User: The target is an ABM domain-containing protein: MIHEIAQITIKPGMEAQFEAGVAQAKPLFLRARGCHGLNLQRSIEEPSRYTLVVAWETVEDHMVHFRESDDFQTWRKLVGDCFVAPPQVHHVNTVI
The starting nanobody, numbered sequentially rather than by an antibody scheme, is: QVQLQESGGGLVQAGGSLRLSCKASGITVSSFFMTWYRQAPGKERELVALILTTGSKYTVDSVKGRFTISRDNVQNTVYLEMNNLKPEDTAVYYCNAVRYLMDEDYWGQGTQVTVSS

The predicted pose of the binder on its target:
């Protein structure tokens, strides 16, 4: 089990739209091969900044299978207009 | 105009090595997810290796330990070092550049790699 960490900055004023887009996208993630959960975290200090955390069995489930799926295109369309800049993405192991 | 130009393919004997290059123009490779794909005749195109904007690298299990992706930001070029080549590695190899979750997706024309037994 690894976690995708996507760090996202949203255009000011589009936060509600972005949060609704993520909520609509959640079923797309949960049906994806190897996905075990998704949560969206909003920064207290910088309210237009978010962290999307997705549990995947493998990095390939995210970066190959999901990224190359039709659901990924739907995900992109739901939220892509909200971004100030491309999301910063990396993957982590849980060690504690 | 964005161009990705692959080079370094050719005919090599099993166990041999090749280095593929993907030279980019019109984009900065460090700002893109850079991926090598391959396609054998009659097969679907498959991912081989990728390098994220952070520099983190991933390779698929079938080539792990044999292939290494790397990036040279000065030359604006991505490489695929291929060692211990096998006949099943025979394919056209394509370079791909994607800006994650955006509408920028670029492909090279491909370079042929042929591994003889």
């Amino acid at each position: 089990m690894i976690h995708e960490i996507a760090q996202i900055t949203i255009k000011p004023g589009m936060e509600a739209q972005f949060e609704a887009g993520v909520a609509q996208a959640k079923p797309l993630f949960l049906r994806a091969r190897g996905c075990h959960g998704l949560n969206l975290q909003r920064s207290i200090e910088e309210p237009s900044r978010y962290t999307l955390v997705v549990a995947w069995e493998t990095v390939e489930d995210h970066m190959v299978h999901f990224r190359e799926s039709d659901d990924f295109q739907t995900w992109r369309k739901l939220v892509g207009d909200c971004f100030v800049a491309p999301p910063q993405v990396h993957h982590v192991n849980t060690v504690i | 105009q964005v161009q990705l130009q692959e080079s370094g393919g050719g005919l090599v004997q099993a166990g041999g090595s090749l280095r593929l290059s993907c030279k980019a123009s019109g984009i900065t490779v460090s700002s893109f997810f850079m991926t090598w794909y391959r396609q054998a005749p009659g097969k679907e195109r498959e991912l081989v290796a990728l390098i994220l904007t952070t520099g983190s690298k991933y390779t698929v299990d079938s080539v792990k330990g044999r292939f290494t992706i790397s990036r040279d930001n000065v030359q604006n070029t991505v490489y695929l070092e291929m060692n211990n080549l096998k006949p099943e590695d025979t394919a056209v190899y394509y370079c791909n550049a994607v800006r994650y979750l955006m509408d920028e997706d670029y492909w090279g024309q491909g370079t042929q790699v042929t591994v003889s037994s």

Reply: None of these binders has been made or tested; all structures and binding effects are predictions.

User: Does L52->D make this binder stickier to the target?

Reply: No, it is predicted to be less sticky. In CDR2, L52 grazes the target's M63, V89 and H91, and with aspartate no reliable pose emerges. A charge may be unwelcome on this largely nonpolar patch.

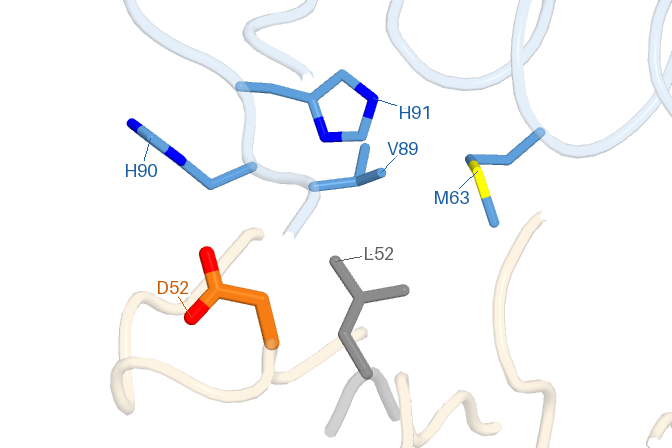
L52->D near target M63, V89 and H91, with the old side chain gray, the new one orange and target residues blue. Throughout, dashed lines are the polar contacts of just the one model drawn; the discussion ignores those that don't recur across predictions.

User: What happens to binding with L50->W/R99->I/L101->G?

Reply: It probably deteriorates. L50 in CDR2 rests on target M63, while in CDR3, R99 meets target P86 and L101 nestles among target F72, W75, R76, F83 and P87. The variant cannot be placed with confidence. Glycine would empty that hydrophobic pocket, though any of the changes could be responsible.

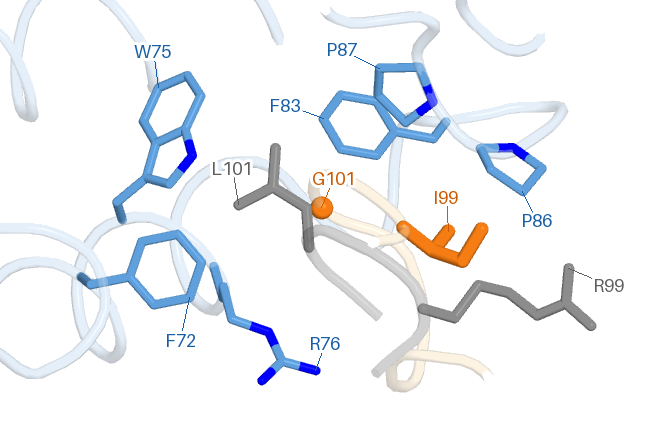
L101->G and R99->I beside target F72, W75, F83 and P86.

User: Should I prioritize R99->S/Y100->F when choosing which binders to make?

Reply: No, predicted binding falls. The binder's Y100 hydrogen-bonds to target H62 and lies against R67, F72 and V89. Phenylalanine lacks the hydroxyl, and serine offers target P86 less surface. Either loss could matter, but there is no dependable pose to inspect.

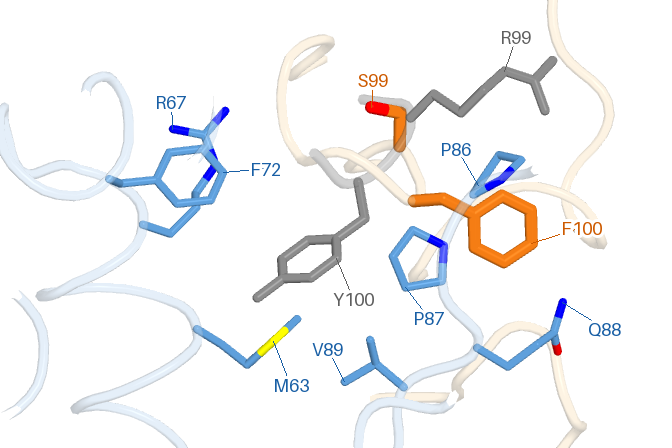
Y100->F and R99->S with target R67, F72, P86 and V89.

User: Is T35->Q/Y100->L/L101->Y harmful or helpful?

Reply: Harmful, according to the prediction. T35 in CDR1 only brushes target R67, whereas Y100 and L101 are well embedded. Exchanging their shapes may spoil the fit, although the new contacts are uncertain.

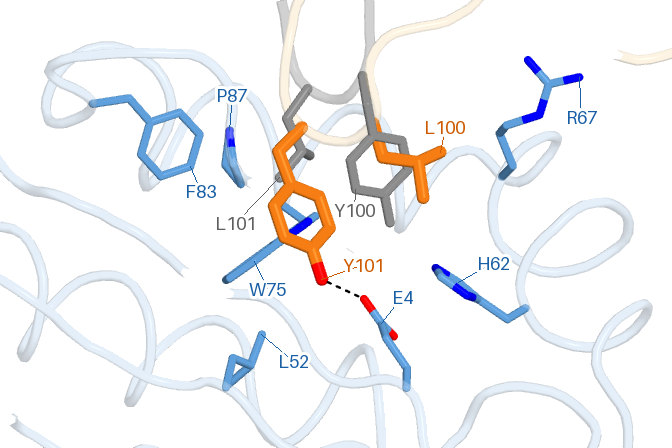
L101->Y and Y100->L near target H62, R67, W75 and F83.

User: T54->M/L101->F: keep or toss, binding-wise?

Reply: Toss; modelled binding worsens. T54 in CDR2 skims target V89, and L101 fills the aromatic pocket. A rigid phenyl ring might crowd that pocket, but no trustworthy pose confirms this, and methionine may share the blame.

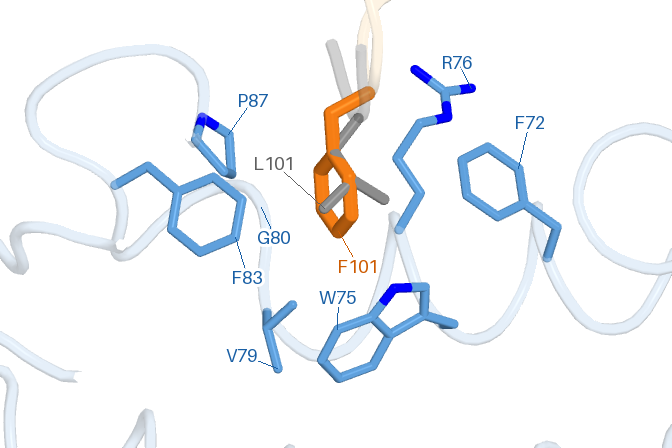
L101->F among target F72, W75, F83 and P87.

User: How does T59->Y/M102->Q compare with the best design so far?

Reply: It probably underperforms that design, which is still the starting one. T59 in CDR2 has no lasting contact, while M102 in CDR3 leans on target P86 and makes a backbone hydrogen bond to R76. Polar glutamine may suit the proline less well, though the variant's placement is unresolved.

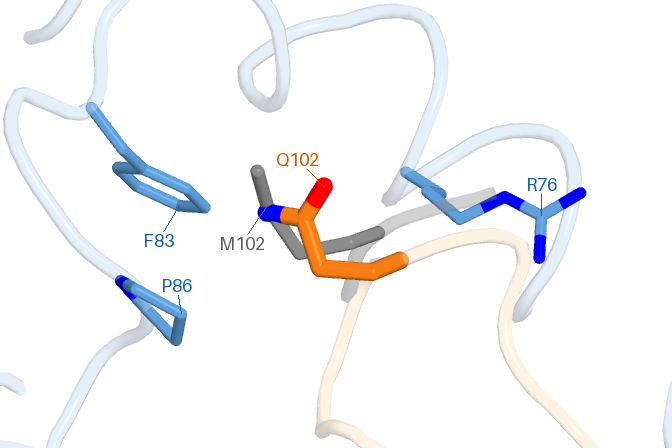
M102->Q beside target R76, F83 and P86.

User: Does F33->L/Y100->K make the binder stickier?

Reply: No, it is expected to be less sticky, and it finds no convincing pose. F33 in CDR1 covers target M63 and V89. Both changes remove aromatic rings, and lysine would bring a positive charge toward target R67, which may add repulsion.

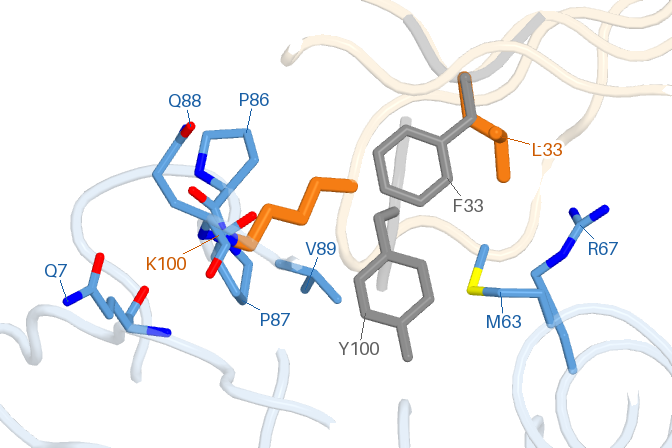
Y100->K and F33->L, laid onto the earlier design's pose, near target M63, R67 and V89.

User: What happens to binding when the binder carries T35->W?

Reply: It probably deteriorates. Threonine just reaches target R67. The much larger tryptophan may not fit there, but without a reliable pose that remains a guess.

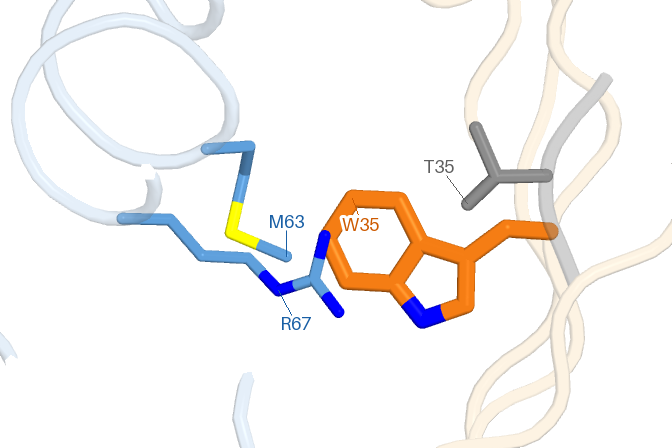
T35->W near target M63 and R67.

User: Should I prioritize L101->I?

Reply: No, computed binding falls, and the pose becomes uncertain. Isoleucine is about as greasy as leucine but branches closer to the backbone. This suggests that the pocket around target F72, W75 and F83 selects for shape as well as hydrophobicity.

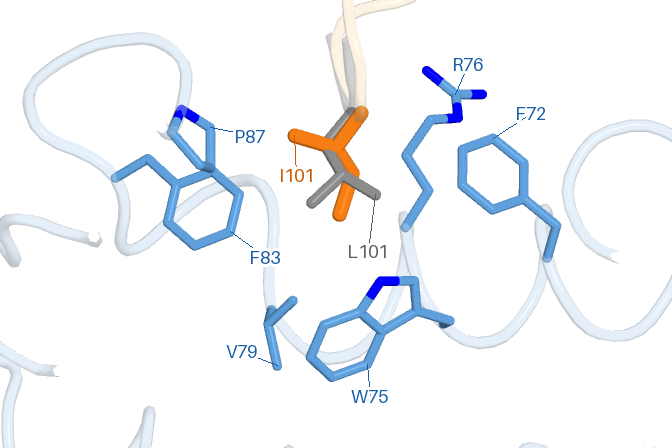
L101->I among target F72, W75, F83 and P87.

User: Is D103->P harmful or helpful?

Reply: Helpful, the prediction says, so this becomes the best design so far. D103 in CDR3 forms a salt bridge with target R76, which proline hardly touches. The contacts do not explain the gain; proline may stiffen the loop in a useful shape.

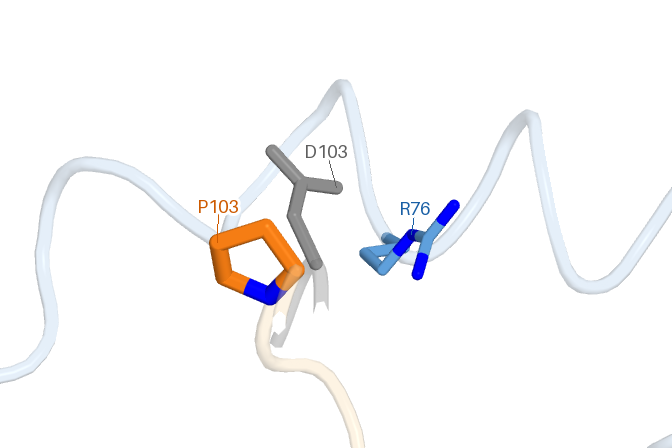
D103->P beside target R76.

User: T35->Q/V98->I/M102->Q: keep or toss?

Reply: Toss; predicted binding worsens. In CDR3, I98 sits more firmly on target R67 than valine does, but Q102 gives up the packing on P86 and the backbone bond to R76. Q35 merely brushes target M63. The binder shifts, gaining contact with target H90 and P87, while its Y37 loses a hydrogen bond to E68 and its Y100 lets go of H62 and F72. The losses may outweigh the gains.

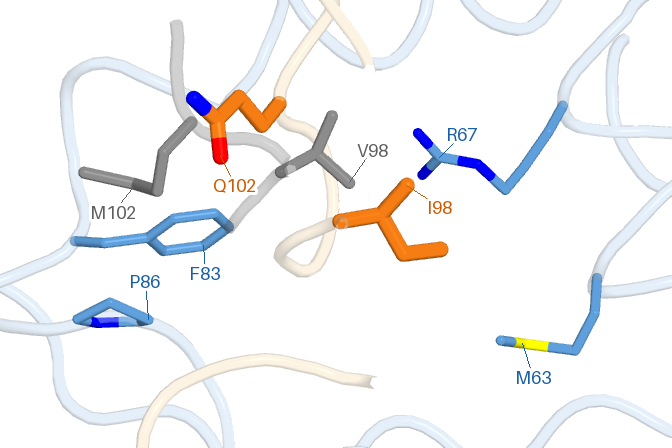
M102->Q and V98->I with target M63, R67 and P86.

User: Evaluate L52->F/P103->D against the best design so far.

Reply: It probably underperforms by a wide margin, with no dependable pose. In the best design so far, L52 rests on target M63 and P103 grazes R76. Restoring aspartate undoes the earlier gain, and phenylalanine may also be too bulky at 52.

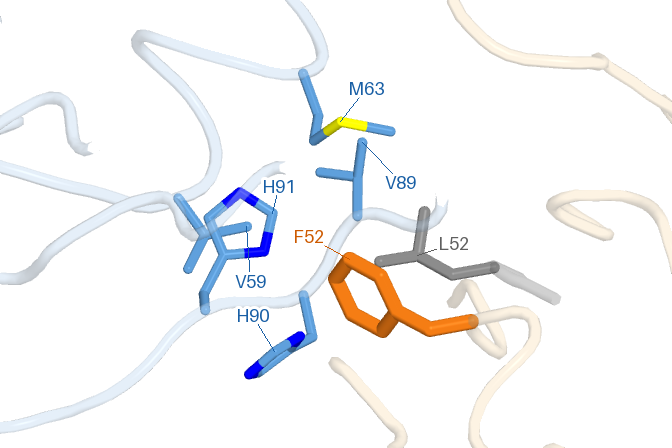
L52->F near target M63, V89 and H91.

User: Does L52->M/T54->Q/V98->W make the binder stickier?

Reply: Yes, it is predicted to be stickier, and all three changes carry forward. M52 lies against target H91, where leucine lay against M63. The longer Q54 turns a faint contact into a hydrogen bond with the backbone of target V89. W98 spreads over target M63 and R67, which valine scarcely reaches, and binder D105 gains a salt bridge to R67. Greater reach plausibly helps, but no single change can be credited.

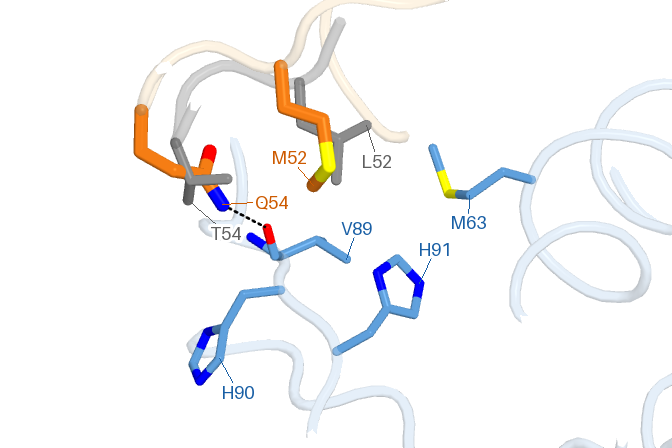
L52->M and T54->Q beside target M63, V89 and H91.

User: What happens to binding with M52->L/Q54->T/W98->L?

Reply: It probably deteriorates. The reversions lose the packing on target H91 and the bond to V89, and L98 holds target R67 but not M63. A new hydrogen bond from binder N96 to R67 seems too little to compensate.

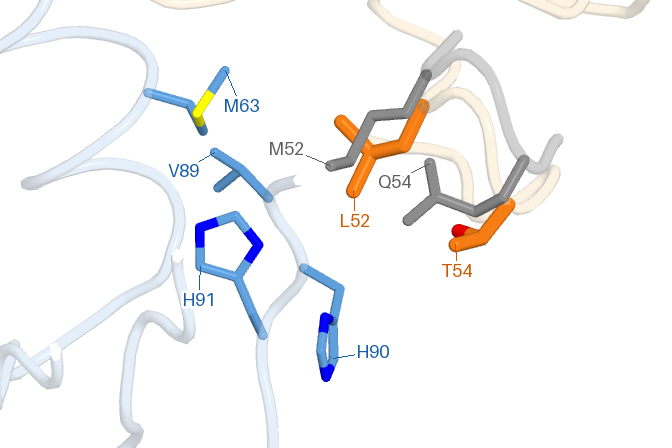
M52->L and Q54->T beside target M63, V89 and H91.

User: Should I prioritize T35->L/D105->R?

Reply: Yes, predicted binding rises greatly, making this the best design so far. Neither residue at 35 steadily touches the target. In CDR3, D105 pairs with target R67, whereas R105 pairs with E68 and lies along both, despite sharing R67's charge. Arginines can stack their flat ends, which may make that tolerable. Binder F33, Y37 and L47 also gain packing on target V89, V64 and E60 respectively, though Y37 loses its hydrogen bond to E68, and Y100 its bonds to E4 and H62.

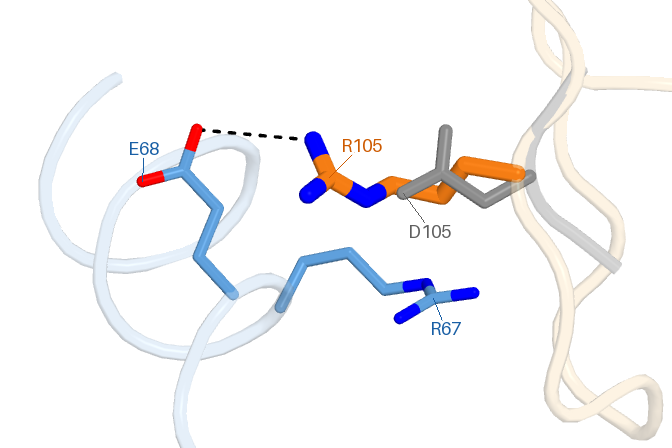
D105->R near target R67 and E68, with the old binder laid onto the new pose.

User: Is R99->H/L101->Y harmful or helpful?

Reply: Very harmful, by the prediction. H99 settles on target P86, which arginine now only brushes, and Y101 adds P86 and P87 to leucine's contact with F83. Binder R105 stops packing against target E68, but the contacts do not readily explain so large a drop.

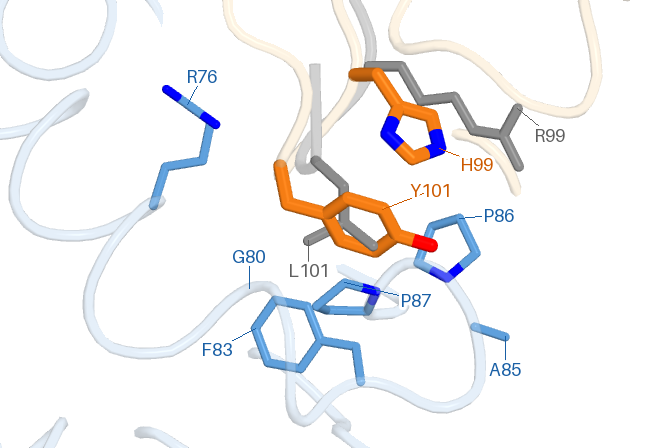
L101->Y and R99->H near target F83, P86 and P87.

User: R105->A: keep or toss?

Reply: Toss; computed binding worsens. Alanine loses the salt bridge to target E68 and scarcely reaches R67, and binder P103 and E104 lose their backbone hydrogen bonds to R67. This suggests that arginine both grips the target and positions the neighbouring loop.

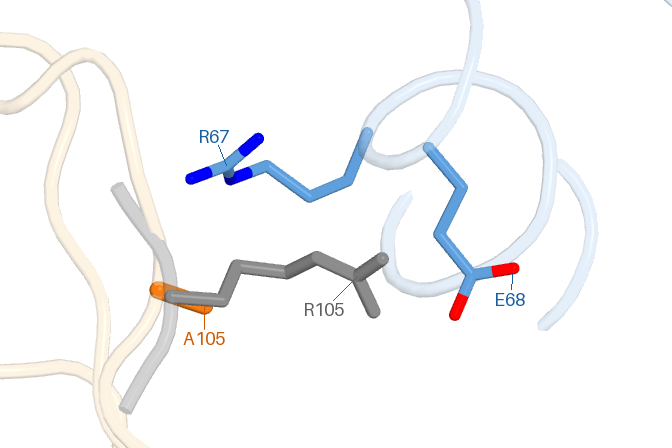
R105->A beside target R67 and E68.

User: Which design is best overall?

Reply: The one carrying T35->L/L52->M/T54->Q/V98->W/D103->P/D105->R, which has a confidently modelled interface and is predicted to bind far better than the start: QVQLQESGGGLVQAGGSLRLSCKASGITVSSFFMLWYRQAPGKERELVALIMTQGSKYTVDSVKGRFTISRDNVQNTVYLEMNNLKPEDTAVYYCNAWRYLMPERYWGQGTQVTVSS

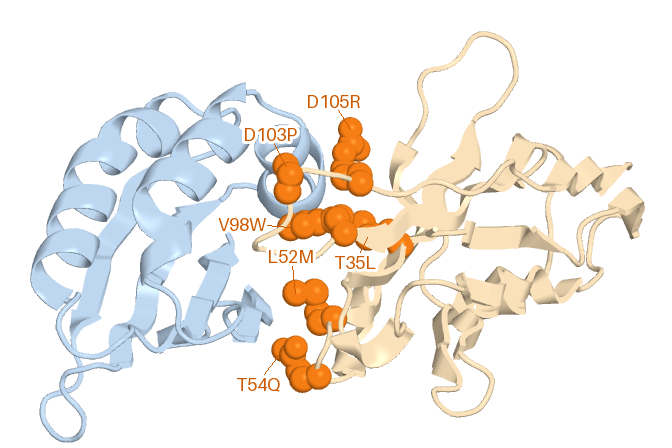
The final complex, with the target pale blue, the binder pale orange and side chains that differ from the start as orange spheres.

User: What does this target want from a binder?

Reply: The predictions favor hydrophobic cover over target M63 and V89, supplied by binder F33, L50, M52 and W98, with framework Y37 and L47 on target V64. Flexible methionine at 52, glutamine at 54 bonding to the target's backbone and a broad aromatic at 98 are favored as a group.

In CDR3, they favor tyrosine at 100 against target W75, F83, P87 and V89, leucine at 101 on F83, and proline at 103 beside R76. They also favor arginine at 105, pairing with target E68 while the nearby backbone holds R67.

They disfavor aspartate at 52, tryptophan at 35, alanine at 105 and even isoleucine at 101. Every variant altering positions 99 to 102 fares worse, though mostly with several changes together, so that stretch is best left alone.